The target is an AMP-activated protein kinase glycogen-binding domain-containing protein from Verrucomicrobiota.

Target sequence: MKWNRLRRKNMKTKGEKVYTSFELKAPSAEEVMVCGDFTEWESKARRLRRLKSGLWKATLKLPRGDHQYRFKVDGMWLNDPSCSGQIDNGLGGLNSIVTVE

Starting nanobody binder, numbered sequentially: EVQLVESGGGLVQTGGSLRLSCTASGSTLSTHATGWYRQVPGTQYELVAGIRKSGRANYEDSVKGRFTISRDNAKNTLYLQMNSLKPEDTGMYYCAGNFKRGPGHSWGQGTQVTVSS

The two are predicted to dock like this:
Amino acid sequence: MKWNRLRRKNMKTKGEKVYTSFELKAPSAEEVMVCGDFTEWESKARRLRRLKSGLWKATLKLPRGDHQYRFKVDGMWLNDPSCSGQIDNGLGGLNSIVTVE
Amino acid sequence: EVQLVESGGGLVQTGGSLRLSCTASGSTLSTHATGWYRQVPGTQYELVAGIRKSGRANYEDSVKGRFTISRDNAKNTLYLQMNSLKPEDTGMYYCAGNFKRGPGHSWGQGTQVTVSS
Repeated sequence: MKWNRLRRKNMKTKGEKVYTSFELKAPSAEEVMVCGDFTEWESKARRLRRLKSGLWKATLKLPRGDHQYRFKVDGMWLNDPSCSGQIDNGLGGLNSIVTVE
Repeated sequence: EVQLVESGGGLVQTGGSLRLSCTASGSTLSTHATGWYRQVPGTQYELVAGIRKSGRANYEDSVKGRFTISRDNAKNTLYLQMNSLKPEDTGMYYCAGNFKRGPGHSWGQGTQVTVSS
């Protein structure tokens, strides 16, 4: 709730898309997807690429403002552990929040 | 409505073993991705182990080689065999499944695992 109010305040500047990186260290995972408001959640989920280090990465162009997302790791949901912003999604999980400025 | 009921937690010494069970009703485990999460209160949930519809299992690095996830489709029950337990494994263990659309799970009530030194 508090993040939604801050998000609305910060989202008044729109239009530009900015490259935004998503990373997850999951060396034992076979598939990592990022799902968020910007992918219509699972509908257009983006697959991350695995590096030799076991780090998974993708870069997406997102409009300025706050975006909610989670990772899907081998079919199971996980919030971004490196992200401090979180909001309860009412579905038995926390959504991570990235602010694109 | 999907219900998940965990059991098998308890107090065990370092090096010991426990077997967690999770019985589902209202849905079939084998048709969804399912798994075990753990949490120490006030911290984020960790995905400890997952099993896909195909039966393929995946593990968090810290438990790989010590924990085994499995499923008995006839009993609609998910298991977590935990061997060589360490104090770091202490936490509330939850069975969870990807039975809903959207970024969430159905969760059980949890079963406490406490590993003493």

All structures and outcomes here are computed predictions, not measurements.

## Trial 1

The binder changes are Arg52Gly/Pro103Ile. In CDR2, Arg52 forms a salt bridge with target Asp74. In CDR3, Pro103 nestles against target Trp41, Arg70, Trp77 and Leu91.

The modelled interface deteriorates. Gly52 hardly reaches Asp74, and Ile103 keeps only the two tryptophans. Either loss could be responsible.

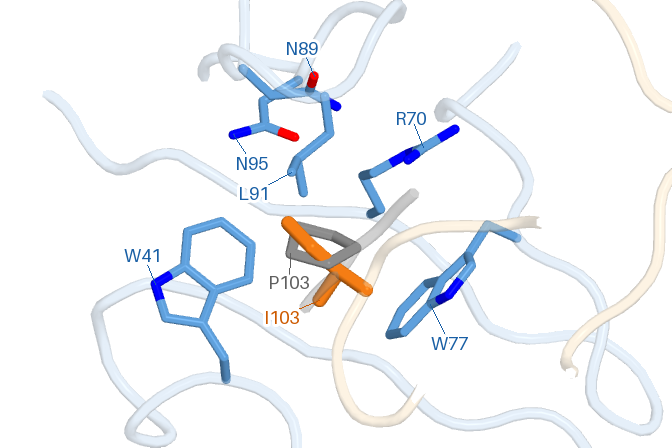
Pro103Ile near target Trp41, Arg70 and Trp77, with the old side chain gray, the new one orange and target residues blue. Throughout, dashed lines are the polar contacts of just the one model drawn; only those that persist from model to model count as bonds in the text.

## Trial 2

Arg52Asn/Lys100Val/Gly102Met/Gly104Phe replaces the same arginine and three CDR3 residues. The Gly102 backbone hydrogen-bonds to target Glu42 and Trp77, while Lys100 and Gly104 only graze the target.

The calculation disfavors this set. Met102 rests against target Leu91, which apparently cannot make up for the lost backbone bonds and salt bridge.

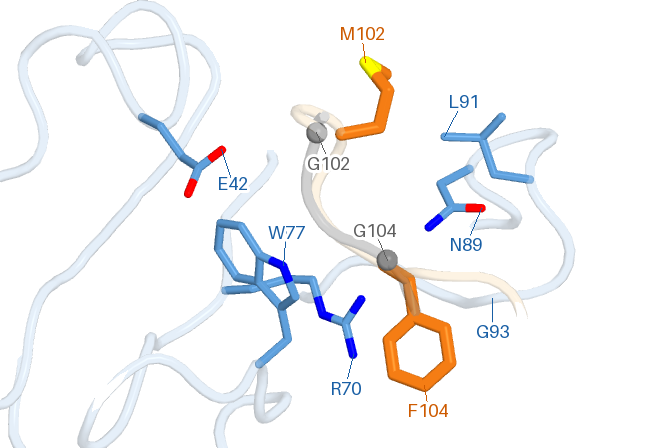
Gly102Met/Gly104Phe near target Glu42, Trp77 and Leu91.

## Trial 3

Thr31Asp/Pro103Ser alters a CDR1 threonine with no steady contact, along with the proline beside the target's tryptophans.

The result is a predicted loss. Binder Asp31 stays unengaged, while Ser103 hydrogen-bonds to target Asn89 and Asn95 but leaves Leu91. Polar bonds may be a poor substitute for proline's rigid, nonpolar ring.

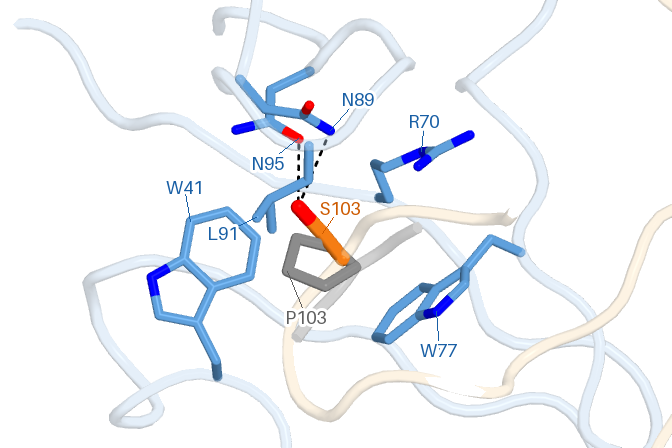
Pro103Ser beside target Asn89, Leu91 and Asn95.

## Trial 4

Thr31Asp/Ala33Pro pairs the same threonine change with one at CDR1 Ala33, which lies against target Gly75 and Met76.

The modelled interface improves, and this becomes the baseline. The contacts stay the same, so they don't explain the gain. Proline may stiffen the loop, but neither change is tested alone.

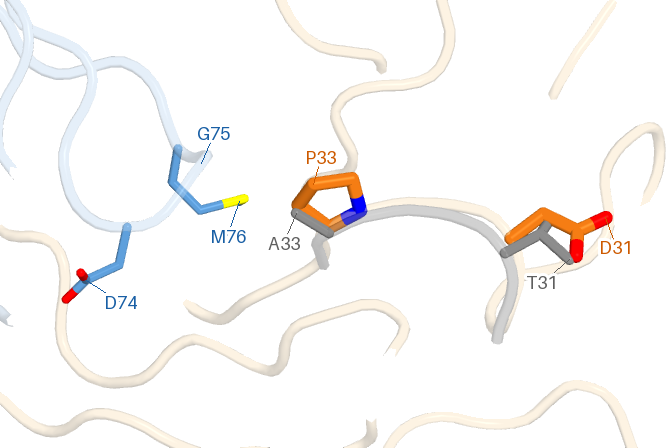
Thr31Asp/Ala33Pro with target Asp74, Gly75 and Met76.

## Trial 5

Pro33Val/Gly35Asn/Arg52Glu/Tyr59Asn replaces the new proline, the bridging arginine and two residues that brush target Met76 and Ser28.

The predicted loss is large, with no reliable binding arrangement to inspect. One plausible cause is repulsion between binder Glu52 and target Asp74.

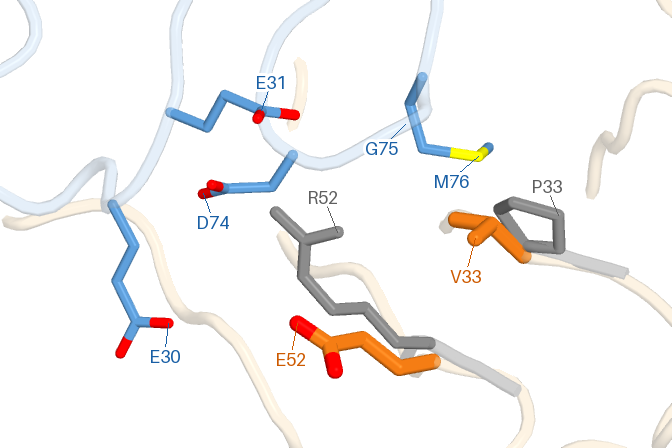
Pro33Val/Arg52Glu overlaid on the baseline pose, near target Asp74 and Met76.

## Trial 6

Asn98Gln/Pro103Trp enlarges two CDR3 residues. Asn98 hydrogen-bonds to the backbone of target Gly75, and Pro103 sits by the target's tryptophans.

The pair is strongly disfavored by the calculation. Yet Gln98 bonds to target Glu42, Lys72 and Trp77, and Trp103 packs extensively. Binder Gly102 loses its bond to Trp77, so the added bulk may displace the loop.

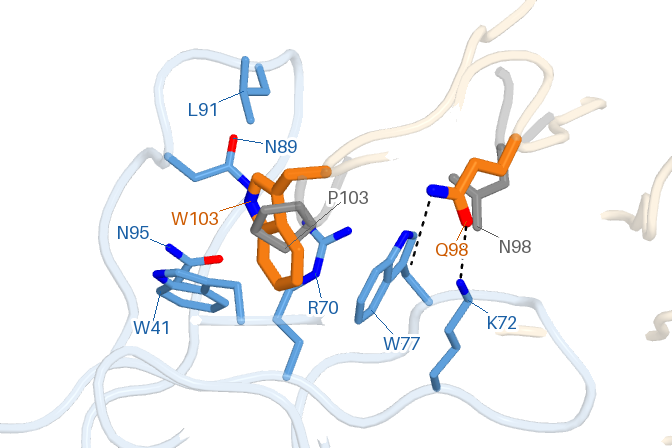
Asn98Gln/Pro103Trp among target Trp41, Lys72 and Trp77.

## Trial 7

His105Gln changes a CDR3 residue that contacts target Met76 and Trp77 and hydrogen-bonds to the latter's backbone.

It is predicted to be beneficial and joins the baseline. Gln105 still lies against Trp77, bonds to target Arg70 and pairs backbone to backbone with target Leu91, which may anchor the loop better. Binder Arg52 also gains a salt bridge to target Glu31.

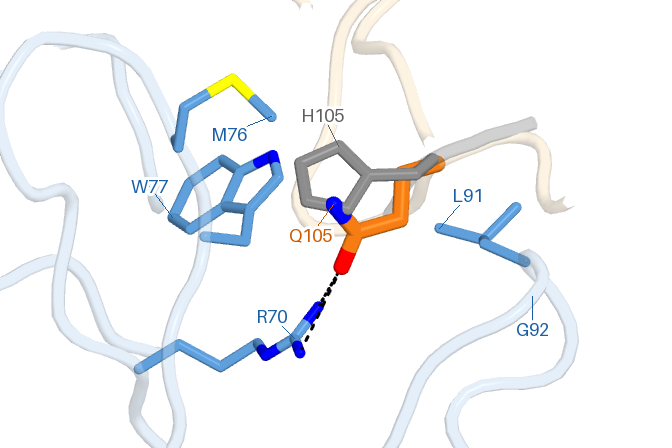
His105Gln with target Arg70, Trp77 and Leu91.

## Trial 8

Thr34Ser removes a methyl group from a CDR1 residue that only skims target Met76.

The change is predicted to be neutral and is not kept. Serine makes the same marginal contact, suggesting that the methyl contributes little.

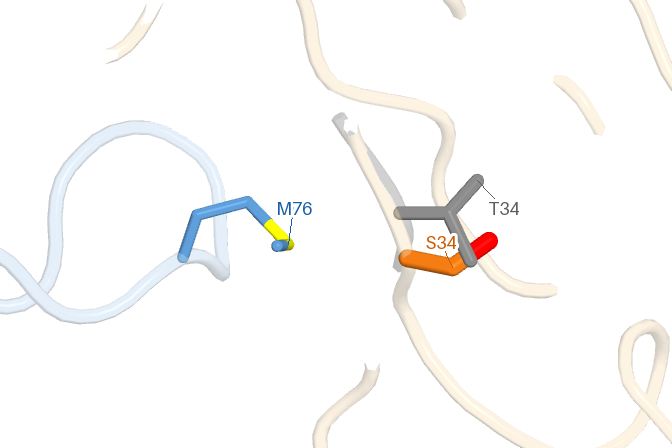
Thr34Ser beside target Met76.

## Trial 9

Arg56Pro/Gly102Trp/Gly104Asn/Gln105Asn replaces a CDR2 arginine paired with target Glu30, plus three CDR3 residues around target Trp77.

The modelled interface deteriorates sharply. Asn104 bonds to target Arg70, but the Glu30 salt bridge, the Gly102 backbone bonds and the pairing with target Leu91 disappear. Disturbing both loops probably compounds the cost.

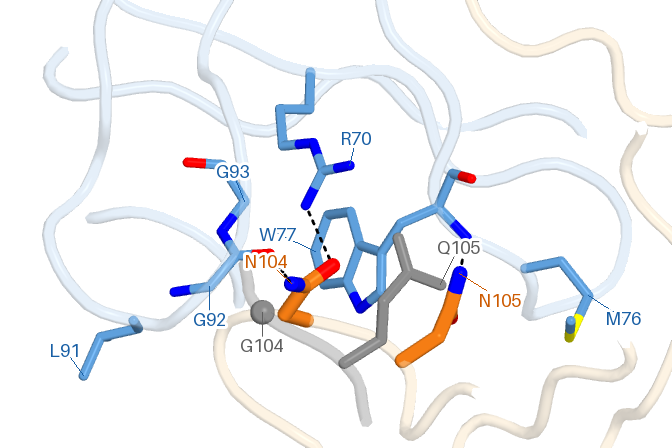
Gly104Asn/Gln105Asn near target Arg70, Trp77 and Leu91.

## Trial 10

In Pro33Ser/Thr34Ser/Asn58His/Arg101Pro, only CDR2 Asn58 starts with a firm contact, hydrogen-bonding to target Asp74. The others, now including Pro33, touch the target lightly.

The calculation favors the set, and all four enter the baseline. His58 keeps the Asp74 bond and adds packing against target Ala29, although binder Arg52 loses its Asp74 salt bridge. A ring that both packs and hydrogen-bonds may suit this spot, but its contribution is not isolated.

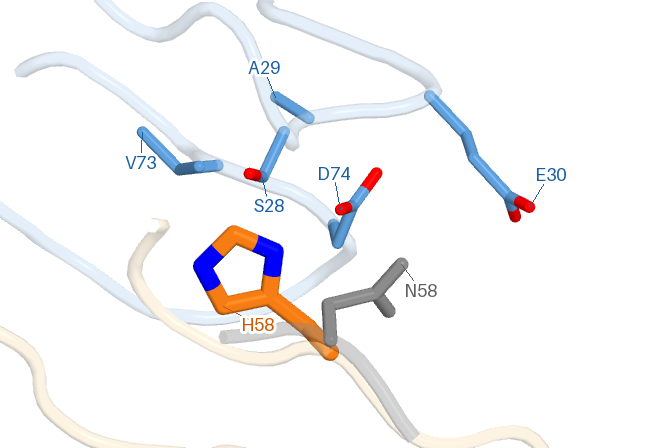
Asn58His with target Ala29 and Asp74.

## Trial 11

Ser33Trp/Gly35Phe/Arg56Gln/Pro103Met enlarges two small residues near target Met76. It also replaces the partner of target Glu30 and the proline against target Trp41.

This is predicted to be highly deleterious, and no convincing complex emerges. Crowding at CDR1, lost charge and a looser CDR3 could all contribute.

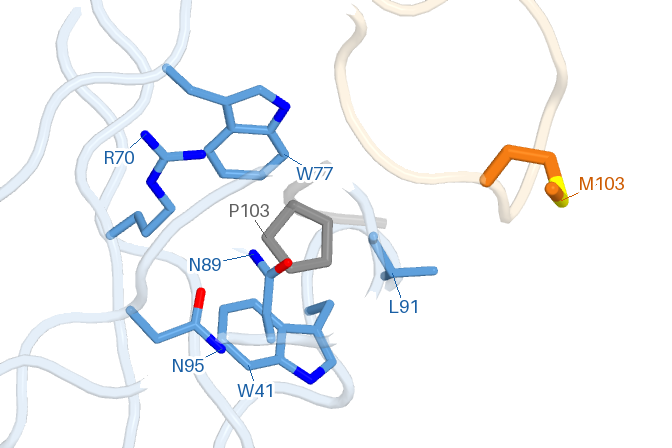
Pro103Met overlaid on the baseline pose, near target Trp41, Arg70 and Trp77.

## Trial 12

Arg52Thr/His58Phe/Pro103Gly/Gln105Leu changes two residues touching target Asp74 and two touching target Trp77.

A large predicted loss follows, leaving the binder's placement uncertain. Removing polar groups from CDR2 while making CDR3 more flexible may undermine both contact patches.

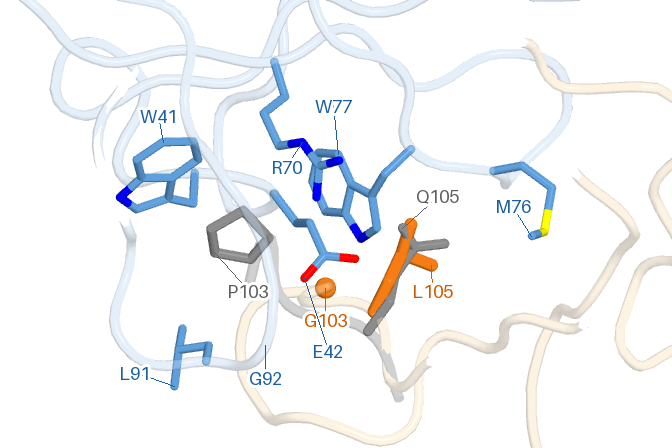
Pro103Gly/Gln105Leu overlaid on the baseline pose, near target Arg70, Trp77 and Leu91.

## Trial 13

Ser33Phe/Arg52Asn alters a serine lightly touching target Gly75 and Met76, and the arginine that now bridges to target Glu31.

The calculation strongly disfavors it. Phe33 presses against target Asp74 and Gly75, while Asn52 has no lasting contact. Asparagine probably lacks the reach and charge for this acidic patch, though the phenyl ring may also interfere.

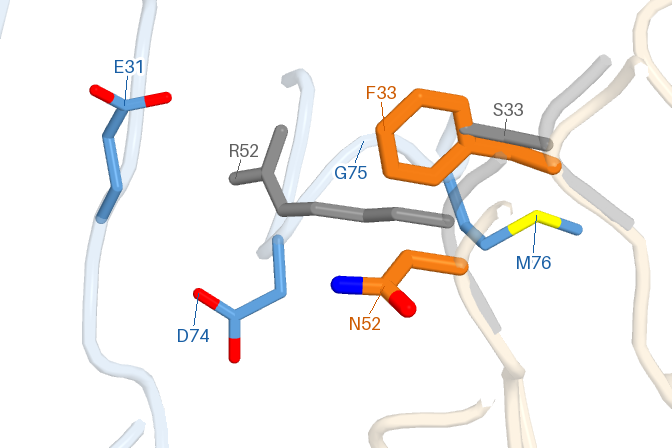
Ser33Phe/Arg52Asn near target Glu31, Asp74 and Gly75.

## Trial 14

Ser33Pro/Ser34Thr/His58Phe/Pro103Gly restores two earlier residues near target Met76. It also replaces the histidine bonded to target Asp74 and the closely packed CDR3 proline.

The modelled interface deteriorates greatly. Phe58 packs but loses the hydrogen bond, and Gly103 makes backbone bonds without proline's packing. Since the restored residues were tolerated before, positions 58 and 103 are the likelier causes.

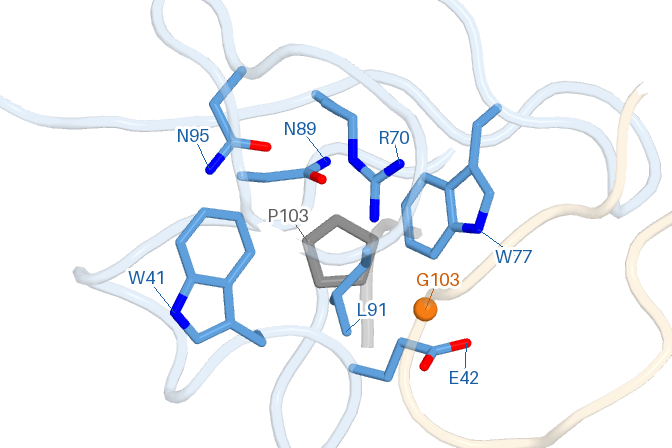
Pro103Gly with target Trp41, Glu42, Arg70 and Trp77.

## Trial 15

Ser34Phe/Arg56Lys/Gly104Val/Gln105Ile enlarges two residues with marginal contacts and replaces the partners of target Glu30 and Leu91.

The set is predicted to be severely deleterious, with no dependable bound structure. Lysine preserves the charge, so suspicion falls more on the bulky or branched newcomers, though their effects cannot be separated.

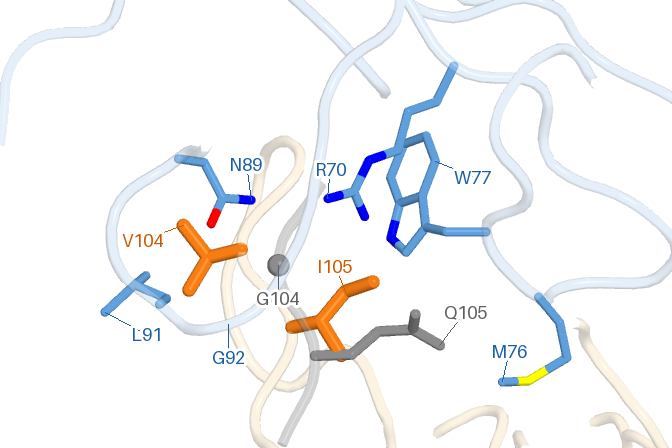
Gly104Val/Gln105Ile near target Arg70, Trp77 and Leu91.

## Trial 16

Gly50Arg adds a long, positive side chain to CDR2, where glycine just brushes target Met76.

The outcome is a predicted loss. Arg50 contacts Met76 and forms a salt bridge with target Asp74, but binder His58 loses its Asp74 bond and its packing against target Ala29. The arginine seems to compete with an existing arrangement.

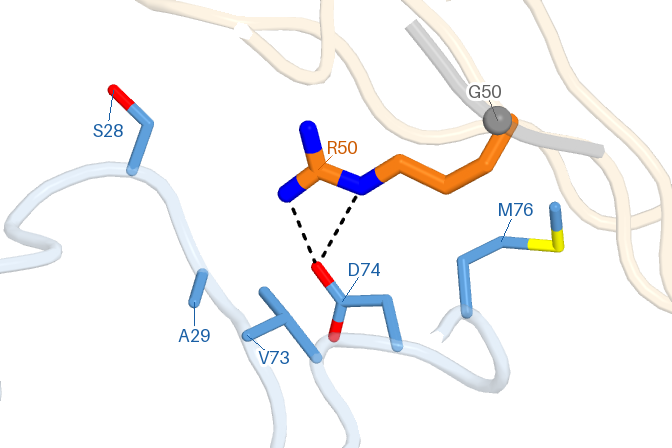
Gly50Arg beside target Ala29, Asp74 and Met76.

## Trial 17

Ser33Leu/Arg56Asn changes the serine near target Gly75 and the arginine paired with target Glu30.

The modelled interface deteriorates markedly. Leu33 meets Gly75, while Asn56 has no steady partner and binder Arg52 switches its salt bridge from target Glu31 to Asp74. As in trial 13, lost charge, bulk at position 33 or both could be responsible.

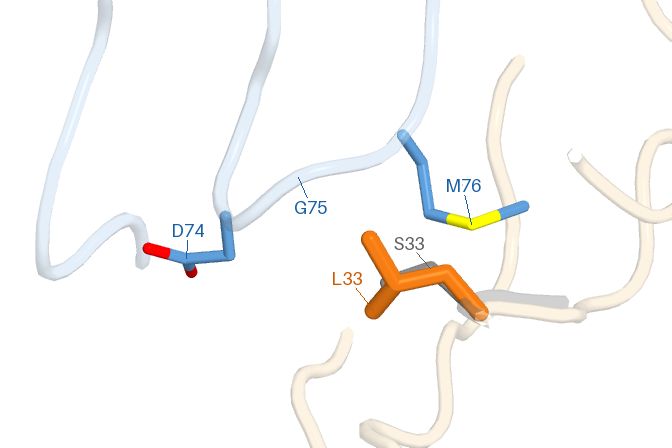
Ser33Leu with target Asp74, Gly75 and Met76.

## Trial 18

Gly102Asp replaces the glycine whose backbone bonds to target Glu42 and Trp77.

It is predicted to be neutral, so the baseline stands. Asp102 lies against Trp77, which may offset the cost of placing a negative charge near Glu42.

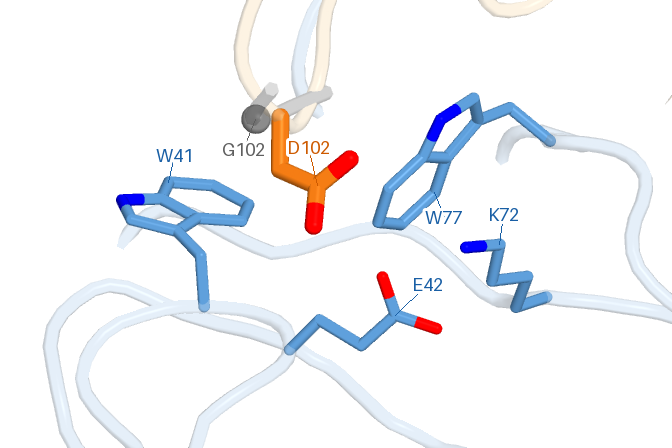
Gly102Asp beside target Glu42 and Trp77.

## What the predictions favor

The best design comes from trial 10 and carries Thr31Asp/Ala33Ser/Thr34Ser/Asn58His/Arg101Pro/His105Gln. Its interface is confidently modelled, and the predicted gain over the start is large.

Final sequence: EVQLVESGGGLVQTGGSLRLSCTASGSTLSDHSSGWYRQVPGTQYELVAGIRKSGRAHYEDSVKGRFTISRDNAKNTLYLQMNSLKPEDTGMYYCAGNFKPGPGQSWGQGTQVTVSS

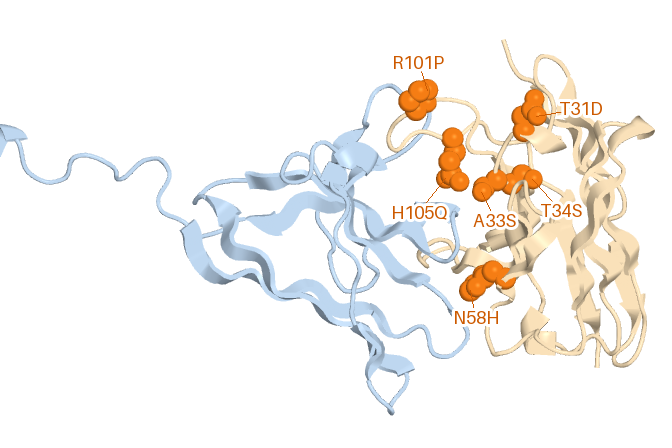
The final complex, with the target pale blue, the binder pale orange and side chains that differ from the start as orange spheres.

In CDR2, the predictions favor long, positive side chains facing the target's acidic patch: binder Arg52 with target Glu31, and binder Arg56 with target Glu30. Binder His58 adds a polar ring against target Ala29 and Asp74.

In CDR3, they favor compact Pro103 against target Trp41, Arg70, Trp77 and Leu91, supported by hydrogen bonds from binder Asn98, Gly102 and Gln105. His105Gln is the only change predicted to help on its own. Framework Tyr37 and Leu47 cover target Met76 but are never varied.

Every variant replacing binder Arg52, Arg56 or Pro103 is disfavored, though always alongside other changes. With that caveat, the predictions argue for keeping all three and avoiding bulky residues at binder positions 33 to 35. They also disfavor an extra arginine at position 50, despite its new salt bridge.